# Shaping a nanobody against TrbA

The surface this nanobody covers on the bacterial conjugal transfer protein TrbA has three parts: the start of the chain, a short loop running into a helix, and a second helix where greasy side chains lie beside a pair of glutamates. All structures and binding outcomes here come from computation, not from measurement.

Target sequence: MIHEALRLIRVFHDLKQVELAEKLGVSKSHISEIEKGNKSPSLDLIQRYATEFKIPVSSIMFFAEELPNAKSGDKIRSKIAGKVIDILRFVERKADAEDAA

Starting nanobody: QVQLVESGGGLVQAGGSLRLSCAASGSSLIFLVMGWYRQAPGKQRDFLAVILRNGSTIYADSVKGRFTISRDNAKNTAYLQMNSLKVEDTAVYYCAATYSYSLDMSYWGQGTQVTVSS

Folding the sequences together gives this model.
Amino acid sequence: MIHEALRLIRVFHDLKQVELAEKLGVSKSHISEIEKGNKSPSLDLIQRYATEFKIPVSSIMFFAEELPNAKSGDKIRSKIAGKVIDILRFVERKADAEDAA
Amino acid sequence: QVQLVESGGGLVQAGGSLRLSCAASGSSLIFLVMGWYRQAPGKQRDFLAVILRNGSTIYADSVKGRFTISRDNAKNTAYLQMNSLKVEDTAVYYCAATYSYSLDMSYWGQGTQVTVSS
Repeated sequence: MIHEALRLIRVFHDLKQVELAEKLGVSKSHISEIEKGNKSPSLDLIQRYATEFKIPVSSIMFFAEELPNAKSGDKIRSKIAGKVIDILRFVERKADAEDAA
Repeated sequence: QVQLVESGGGLVQAGGSLRLSCAASGSSLIFLVMGWYRQAPGKQRDFLAVILRNGSTIYADSVKGRFTISRDNAKNTAYLQMNSLKVEDTAVYYCAATYSYSLDMSYWGQGTQVTVSS
């Protein structure tokens, strides 16, 4: 689900909701309602995540769709999500190293 | 080959509601990301909403809270419920779909006219 994907992107970058809100230029309450699944994100907000974390929008959409249902196995879901986030962080670090070289 | 046919457009008074339908053929909807766009005369096509294969939704800021995208996989049909319509919502409305994770749509319907009168 998109709200879980956005929450995990924040958590894996060690950010509090208020810190992410400041980086994205939105209210903390807006981030909270989206992560709870109470509000759908706008495309503009998704693009701000992509810019901030250097993750393509298509990768965020892939993450949102390939996360397993939480009710069907939270432990398995956490392992899969962790591997996806590790892959995204690895790609980001490699891109930064190539730019620095 | 995926084909999309929109229906449900027409003339409606400002403040009114309208429900658009998009019937898909050539693929099951369960494999498709479905979206709605619109184009007013002389303007570029604007994104309105998308619904992912898992039911997650994303909206343009301009229609958030007024429009609702949904899907019925059993009927192979996507919907756009439009409430609190304004004259500026007058446009041709297009259904779109893709198999990809990108929001670059691969398949487009021919469009349905929505006209909102004051």

Residues are numbered sequentially along each chain, not by an antibody scheme. Of the binder's three variable loops, CDR2 makes most of the starting contacts, reaching target M1 and I2, S40 through L43, and the helix around E65. CDR3 and the framework supply the rest. Each trial is compared with the baseline, the best design so far.

## 1. L52Y and Y101N

Do L52Y in CDR2 and Y101N in CDR3 make this binder stickier?

Result: No, it is predicted to be far less sticky.

Binder L52 rests against target M61 and E65, while binder Y101 covers target M61, F62 and E65 and hydrogen-bonds to E66. The variant has no reliable placement. Asparagine probably cannot replace the ring's broad surface, though added bulk at 52 may also matter.

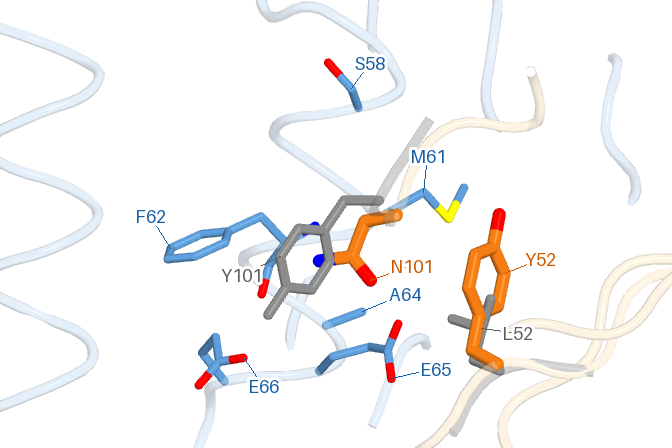
Y101N and L52Y overlaid on the baseline pose, with old side chains gray, new ones orange, and target residues including M61, F62 and E65 blue. The close-ups each come from a single predicted structure, whose polar contacts are dashed; the text follows the consensus of the predictions, so the two can differ.

## 2. Y59M and L103A

Should we expect Y59M in CDR2 and L103A in CDR3 to boost binding?

Result: No, expect a steep decline.

Binder Y59 lies against target S40 and shares a backbone hydrogen bond with target L43, which binder L103 also touches. Methionine removes a flat ring and alanine shortens a greasy side chain, so lost packing may explain why no convincing complex emerges.

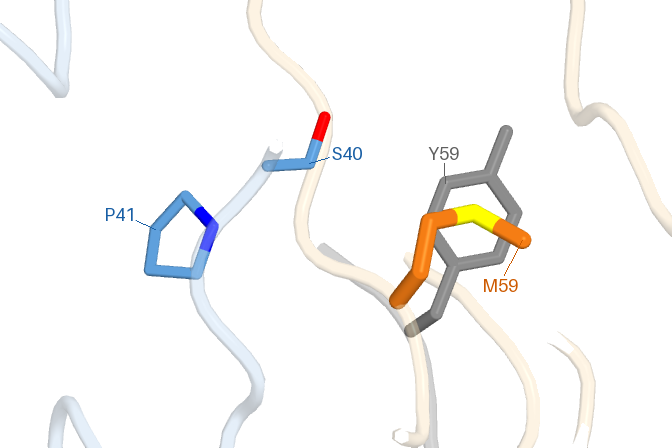
Y59M beside target S40 and P41.

## 3. S100G and S106D

Are S100G and S106D in CDR3 enhancing, neutral or detrimental for affinity?

Result: Enhancing, in the prediction, and both join the baseline.

Neither position holds a steady target contact before or after. Elsewhere, binder L103 picks up target M61 as binder L52 releases it, and binder I58 loses target P41 and S42. Glycine's flexibility might let CDR3 settle differently, but these contacts do not clearly explain the gain.

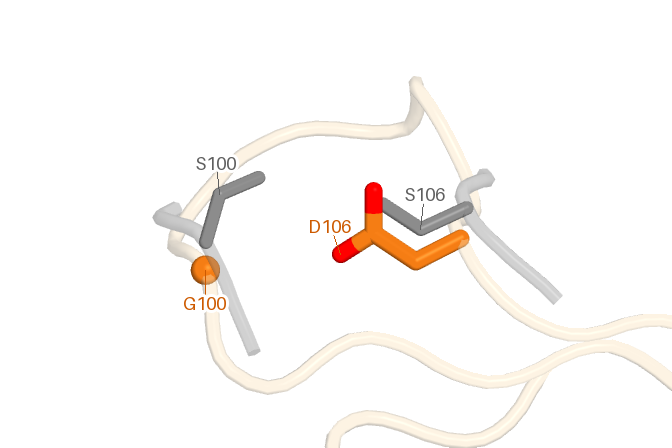
S100G and S106D, with no target residue close enough to draw.

## 4. L29F and F31N

Do L29F and F31N in CDR1 make the binder stickier?

Result: Yes, it is modelled as stickier, and both carry forward.

One position gains an aromatic ring while the other trades a ring for a small polar amide. Neither engages the target consistently in either form, so contacts leave the improvement unexplained.

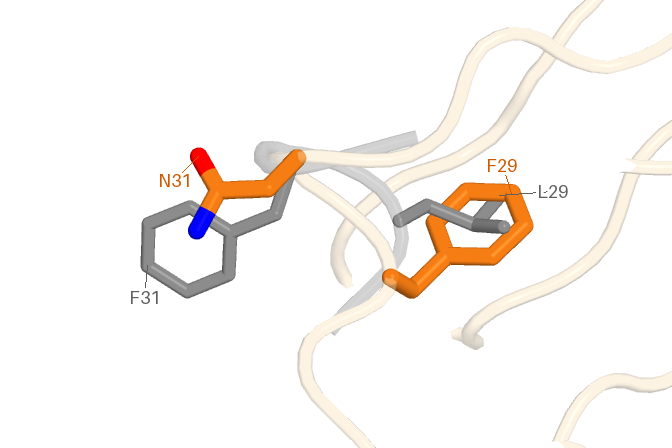
L29F and F31N, with no target residue within drawing range.

## 5. R53K, N54L and S102D

Is a boost likely from R53K and N54L in CDR2, with S102D in CDR3?

Result: No, expect much weaker binding.

Binder R53 packs against target E65 and forms a salt bridge with it; lysine keeps only their backbone hydrogen bond. Binder L54 leans on target E65 but loses asparagine's contact with target M1 and its hydrogen bond to the A64 backbone. Binder D102 only grazes target S58. The lost polar bonds plausibly outweigh new packing elsewhere on target M61 and S58.

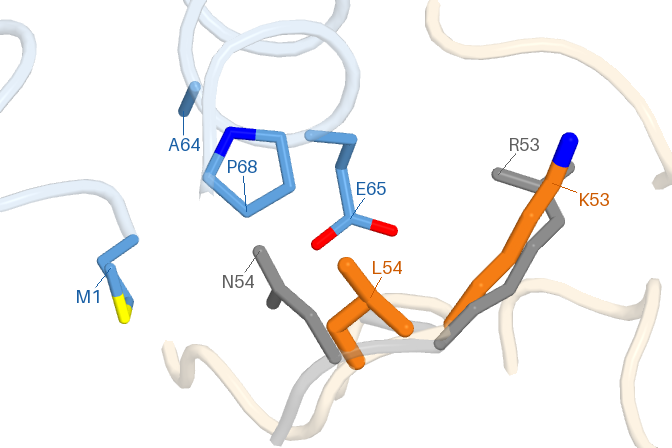
N54L and R53K near target M1, A64 and E65.

## 6. L32Y and V33I

How should we classify the effect of L32Y and V33I in CDR1?

Result: Neutral, with predicted affinity about the same, so the baseline stands.

Binder position 32 has no lasting contact either way. The slightly larger I33 brushes target M61 as well as E65, while binder Y101 loses its packing against target E66. These small shifts seem to amount to little.

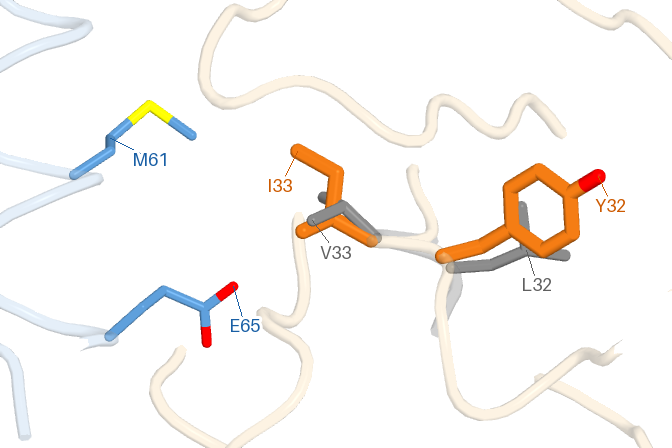
V33I and L32Y with target M61 and E65.

## 7. L32Y, Y99E and L103V

Does L32Y in CDR1, with Y99E and L103V in CDR3, make the binder stickier?

Result: Yes, computed binding improves, and all three enter the baseline.

Binder positions 32 and 99 make no stable target contact. The shorter V103 keeps target L43 but gives up M61, against which binder Y101 now packs. Valine may leave the ring more room, although no single substitution can take the credit.

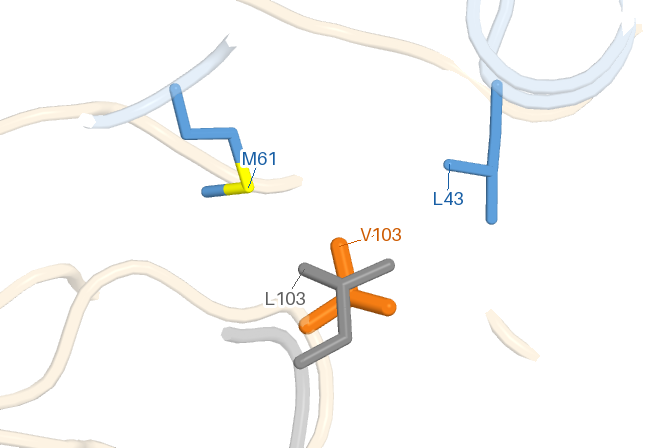
L103V beside target L43 and M61.

## 8. R53K and V103L

Should R53K in CDR2 and the CDR3 reversal V103L boost binding?

Result: No, expect a decline.

Binder L103 regains target M61. Binder K53 retains packing and a backbone hydrogen bond with target E65, but again lacks the salt bridge. Arginine's longer, forked side chain may meet this glutamate better, though the reversal could share the blame.

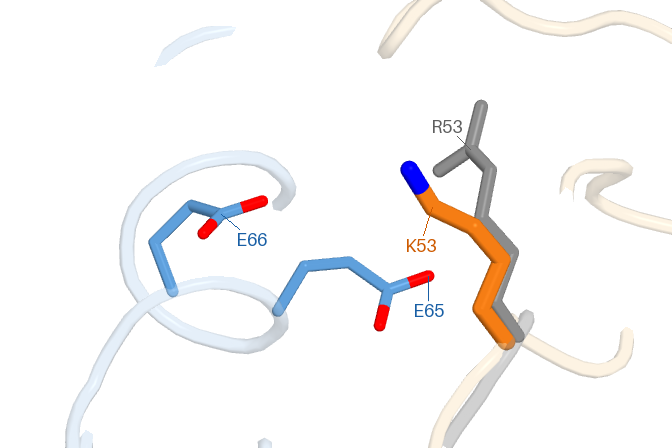
R53K near target E65 and E66.

## 9. L52I and N54R

Are L52I and N54R in CDR2 enhancing, neutral or detrimental?

Result: Strongly detrimental to predicted affinity.

Both original residues touch target E65, and binder N54 also meets target M1 and hydrogen-bonds to the A64 backbone. The variant's position is uncertain. A long arginine may not fit the amide's niche, and isoleucine branches closer to the backbone than leucine does.

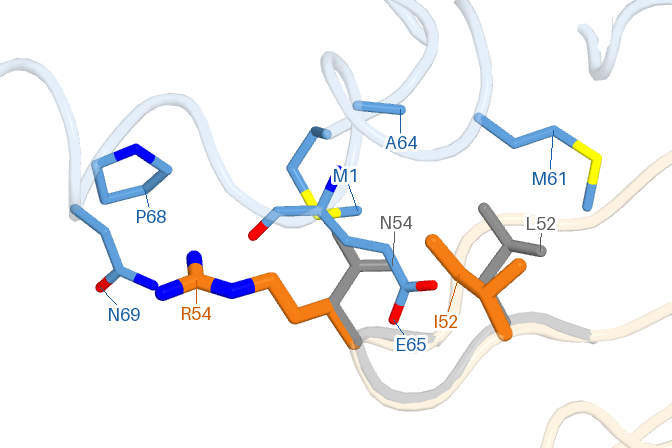
N54R and L52I overlaid on the baseline pose near target M1, A64 and E65.

## 10. L52Y and R53P

Do L52Y and R53P in CDR2 give a stickier binder?

Result: No, the prediction is a far less sticky one.

Binder L52 and R53 both engage target E65, and no dependable pose survives their replacement. Proline has neither a positive charge nor a backbone NH, and it restricts loop shape, so it could disrupt this grip in several ways.

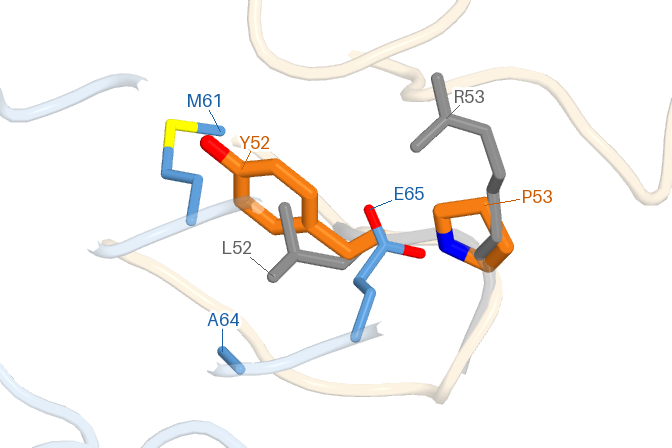
L52Y and R53P laid onto the baseline pose beside target M61, A64 and E65.

## 11. S56G, Y59L and Y101M

Can we expect a boost from S56G and Y59L in CDR2, plus Y101M in CDR3?

Result: No, expect a large drop in binding.

Glycine removes the side chain that meets target I2, and leucine replaces the ring against target S40. Methionine lacks the hydroxyl that binder Y101 offers target E66. With all three patches altered and no trustworthy pose, the causes cannot be separated.

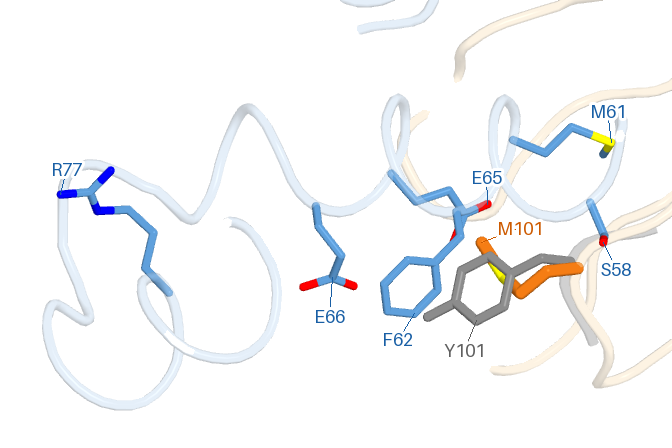
Y101M among target M61, F62, E65 and E66.

## 12. R53K and S56T

Do R53K and S56T in CDR2 enhance affinity, harm it or leave it alone?

Result: They are computed to be highly detrimental.

Both swaps are conservative, yet the binder finds no clear placement. Lysine puts the salt bridge to target E65 at risk. Threonine's extra methyl may crowd the spot where binder S56 hydrogen-bonds to the backbone of target I2.

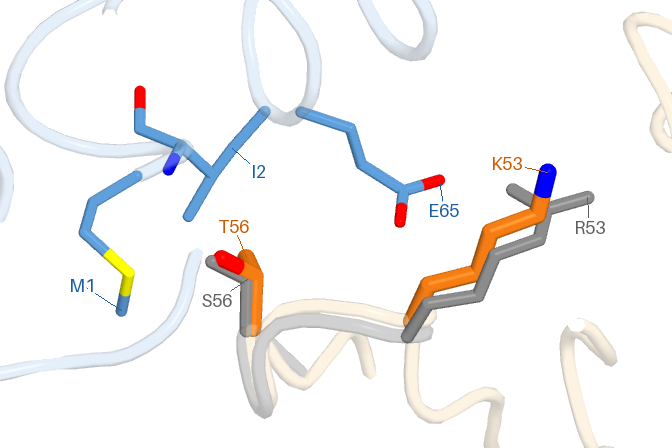
S56T and R53K overlaid on the baseline pose with target M1, I2 and E65.

## 13. L52E and Y101R

Is the binder stickier with L52E in CDR2 and Y101R in CDR3?

Result: No, it is modelled as much less sticky.

Glutamate at binder position 52 would put negative charge beside target E65. Arginine might suit target E66, but seems a poor replacement for a ring lying on target M61 and F62. Without a credible pose, both ideas remain inferences.

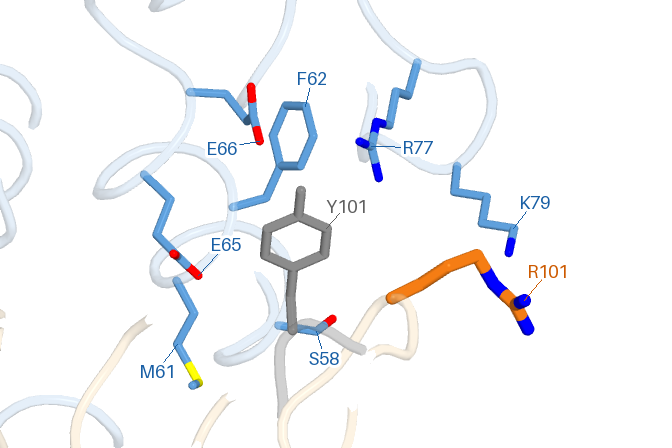
Y101R laid onto the baseline pose near target M61, F62, E65 and E66.

## 14. L52F and Y101V

Should we anticipate stronger binding from L52F in CDR2 and Y101V in CDR3?

Result: No, a sharp decline is predicted.

Phenylalanine adds bulk beside target E65. Valine cannot hydrogen-bond to target E66 through its side chain and is probably too short to cover M61 and F62. No well-defined complex results, suggesting that greasiness alone is insufficient.

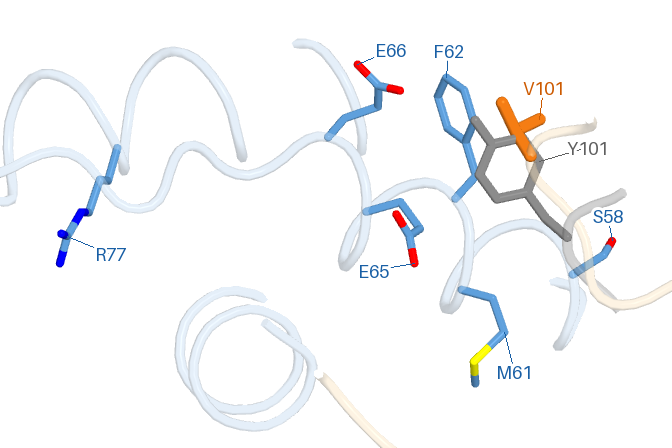
Y101V facing target M61, F62, E65 and E66.

## 15. L52Y and T57Q

Is pairing L52Y with T57Q in CDR2 enhancing, neutral or detrimental?

Result: Very detrimental to modelled affinity.

Binder Y52 packs against target M61 and E65, so a ring can fit here. However, binder Q57 merely skims target S40, where threonine made a hydrogen bond. Binder N54 loses target M1, binder S56 its bond to target I2, and binder Y59 its packing on target S40. The larger side chains may nudge CDR2 out of alignment.

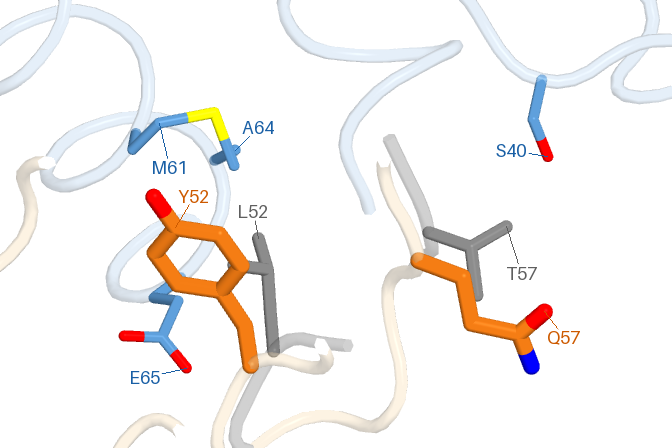
L52Y and T57Q with target S40, M61, A64 and E65.

## 16. L52N and Y101V

Do L52N in CDR2 and Y101V in CDR3 make the binder stickier?

Result: No, it is expected to be far less sticky.

Asparagine replaces the leucine against target E65, and valine again removes the ring and hydroxyl spanning target M61, F62, E65 and E66. The variant cannot be placed with confidence, plausibly because both substitutions weaken contact with the same helix.

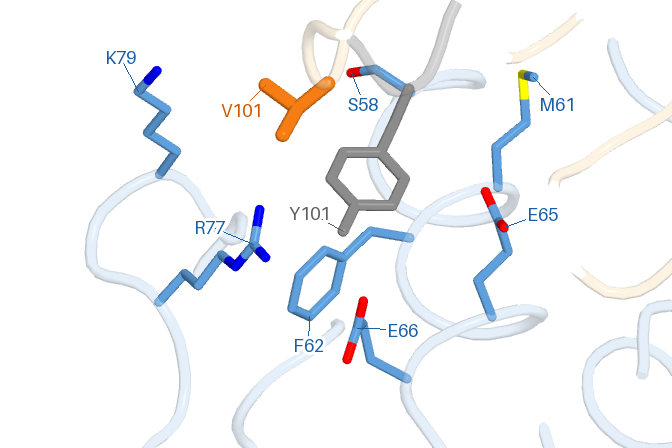
Y101V overlaid on the baseline pose beside target M61, F62, E65 and E66.

## What TrbA wants from a binder

The best design comes from trial 7 and carries L29F, F31N, L32Y, Y99E, S100G, L103V and S106D. Its interface is confidently modelled, and its predicted binding is far better than the start's.

Final sequence: QVQLVESGGGLVQAGGSLRLSCAASGSSFINYVMGWYRQAPGKQRDFLAVILRNGSTIYADSVKGRFTISRDNAKNTAYLQMNSLKVEDTAVYYCAATEGYSVDMDYWGQGTQVTVSS

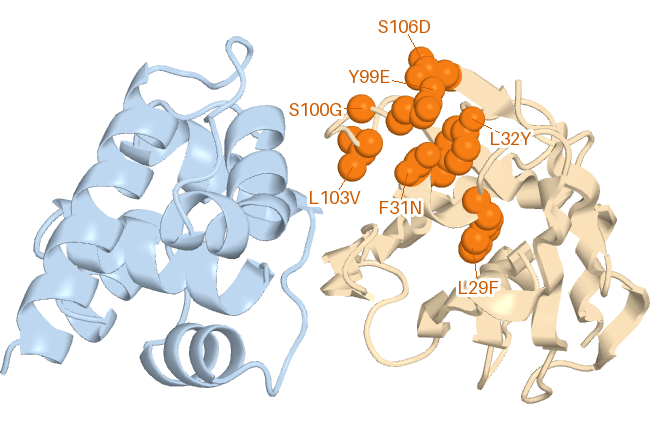
The final complex, with the target pale blue, the binder pale orange and side chains that differ from the start as orange spheres.

At the target's acidic helix, the predictions favor binder R53 for its salt bridge to target E65, flanked by leucine at 52 and a compact amide at 54. They also favor tyrosine at 101, which both covers target M61 and F62 and hydrogen-bonds to E66.

Small hydroxyl side chains at binder 56 and 57 suit target I2 and S40, with binder Y59 pairing along the backbone of target P41 and L43. Binder F47, I58 and V103 give target L43 hydrophobic company. Framework D61 and K64 add hydrogen bonds to target S42 and S40, though neither is varied here.

The predictions disfavor combinations that remove the ring at 101 or alter CDR2's contact residues, even conservatively. Because substitutions always come in groups, individual preferences are inferred. The predicted gains come from keeping that core while changing CDR1 and CDR3, mostly at positions outside direct contact.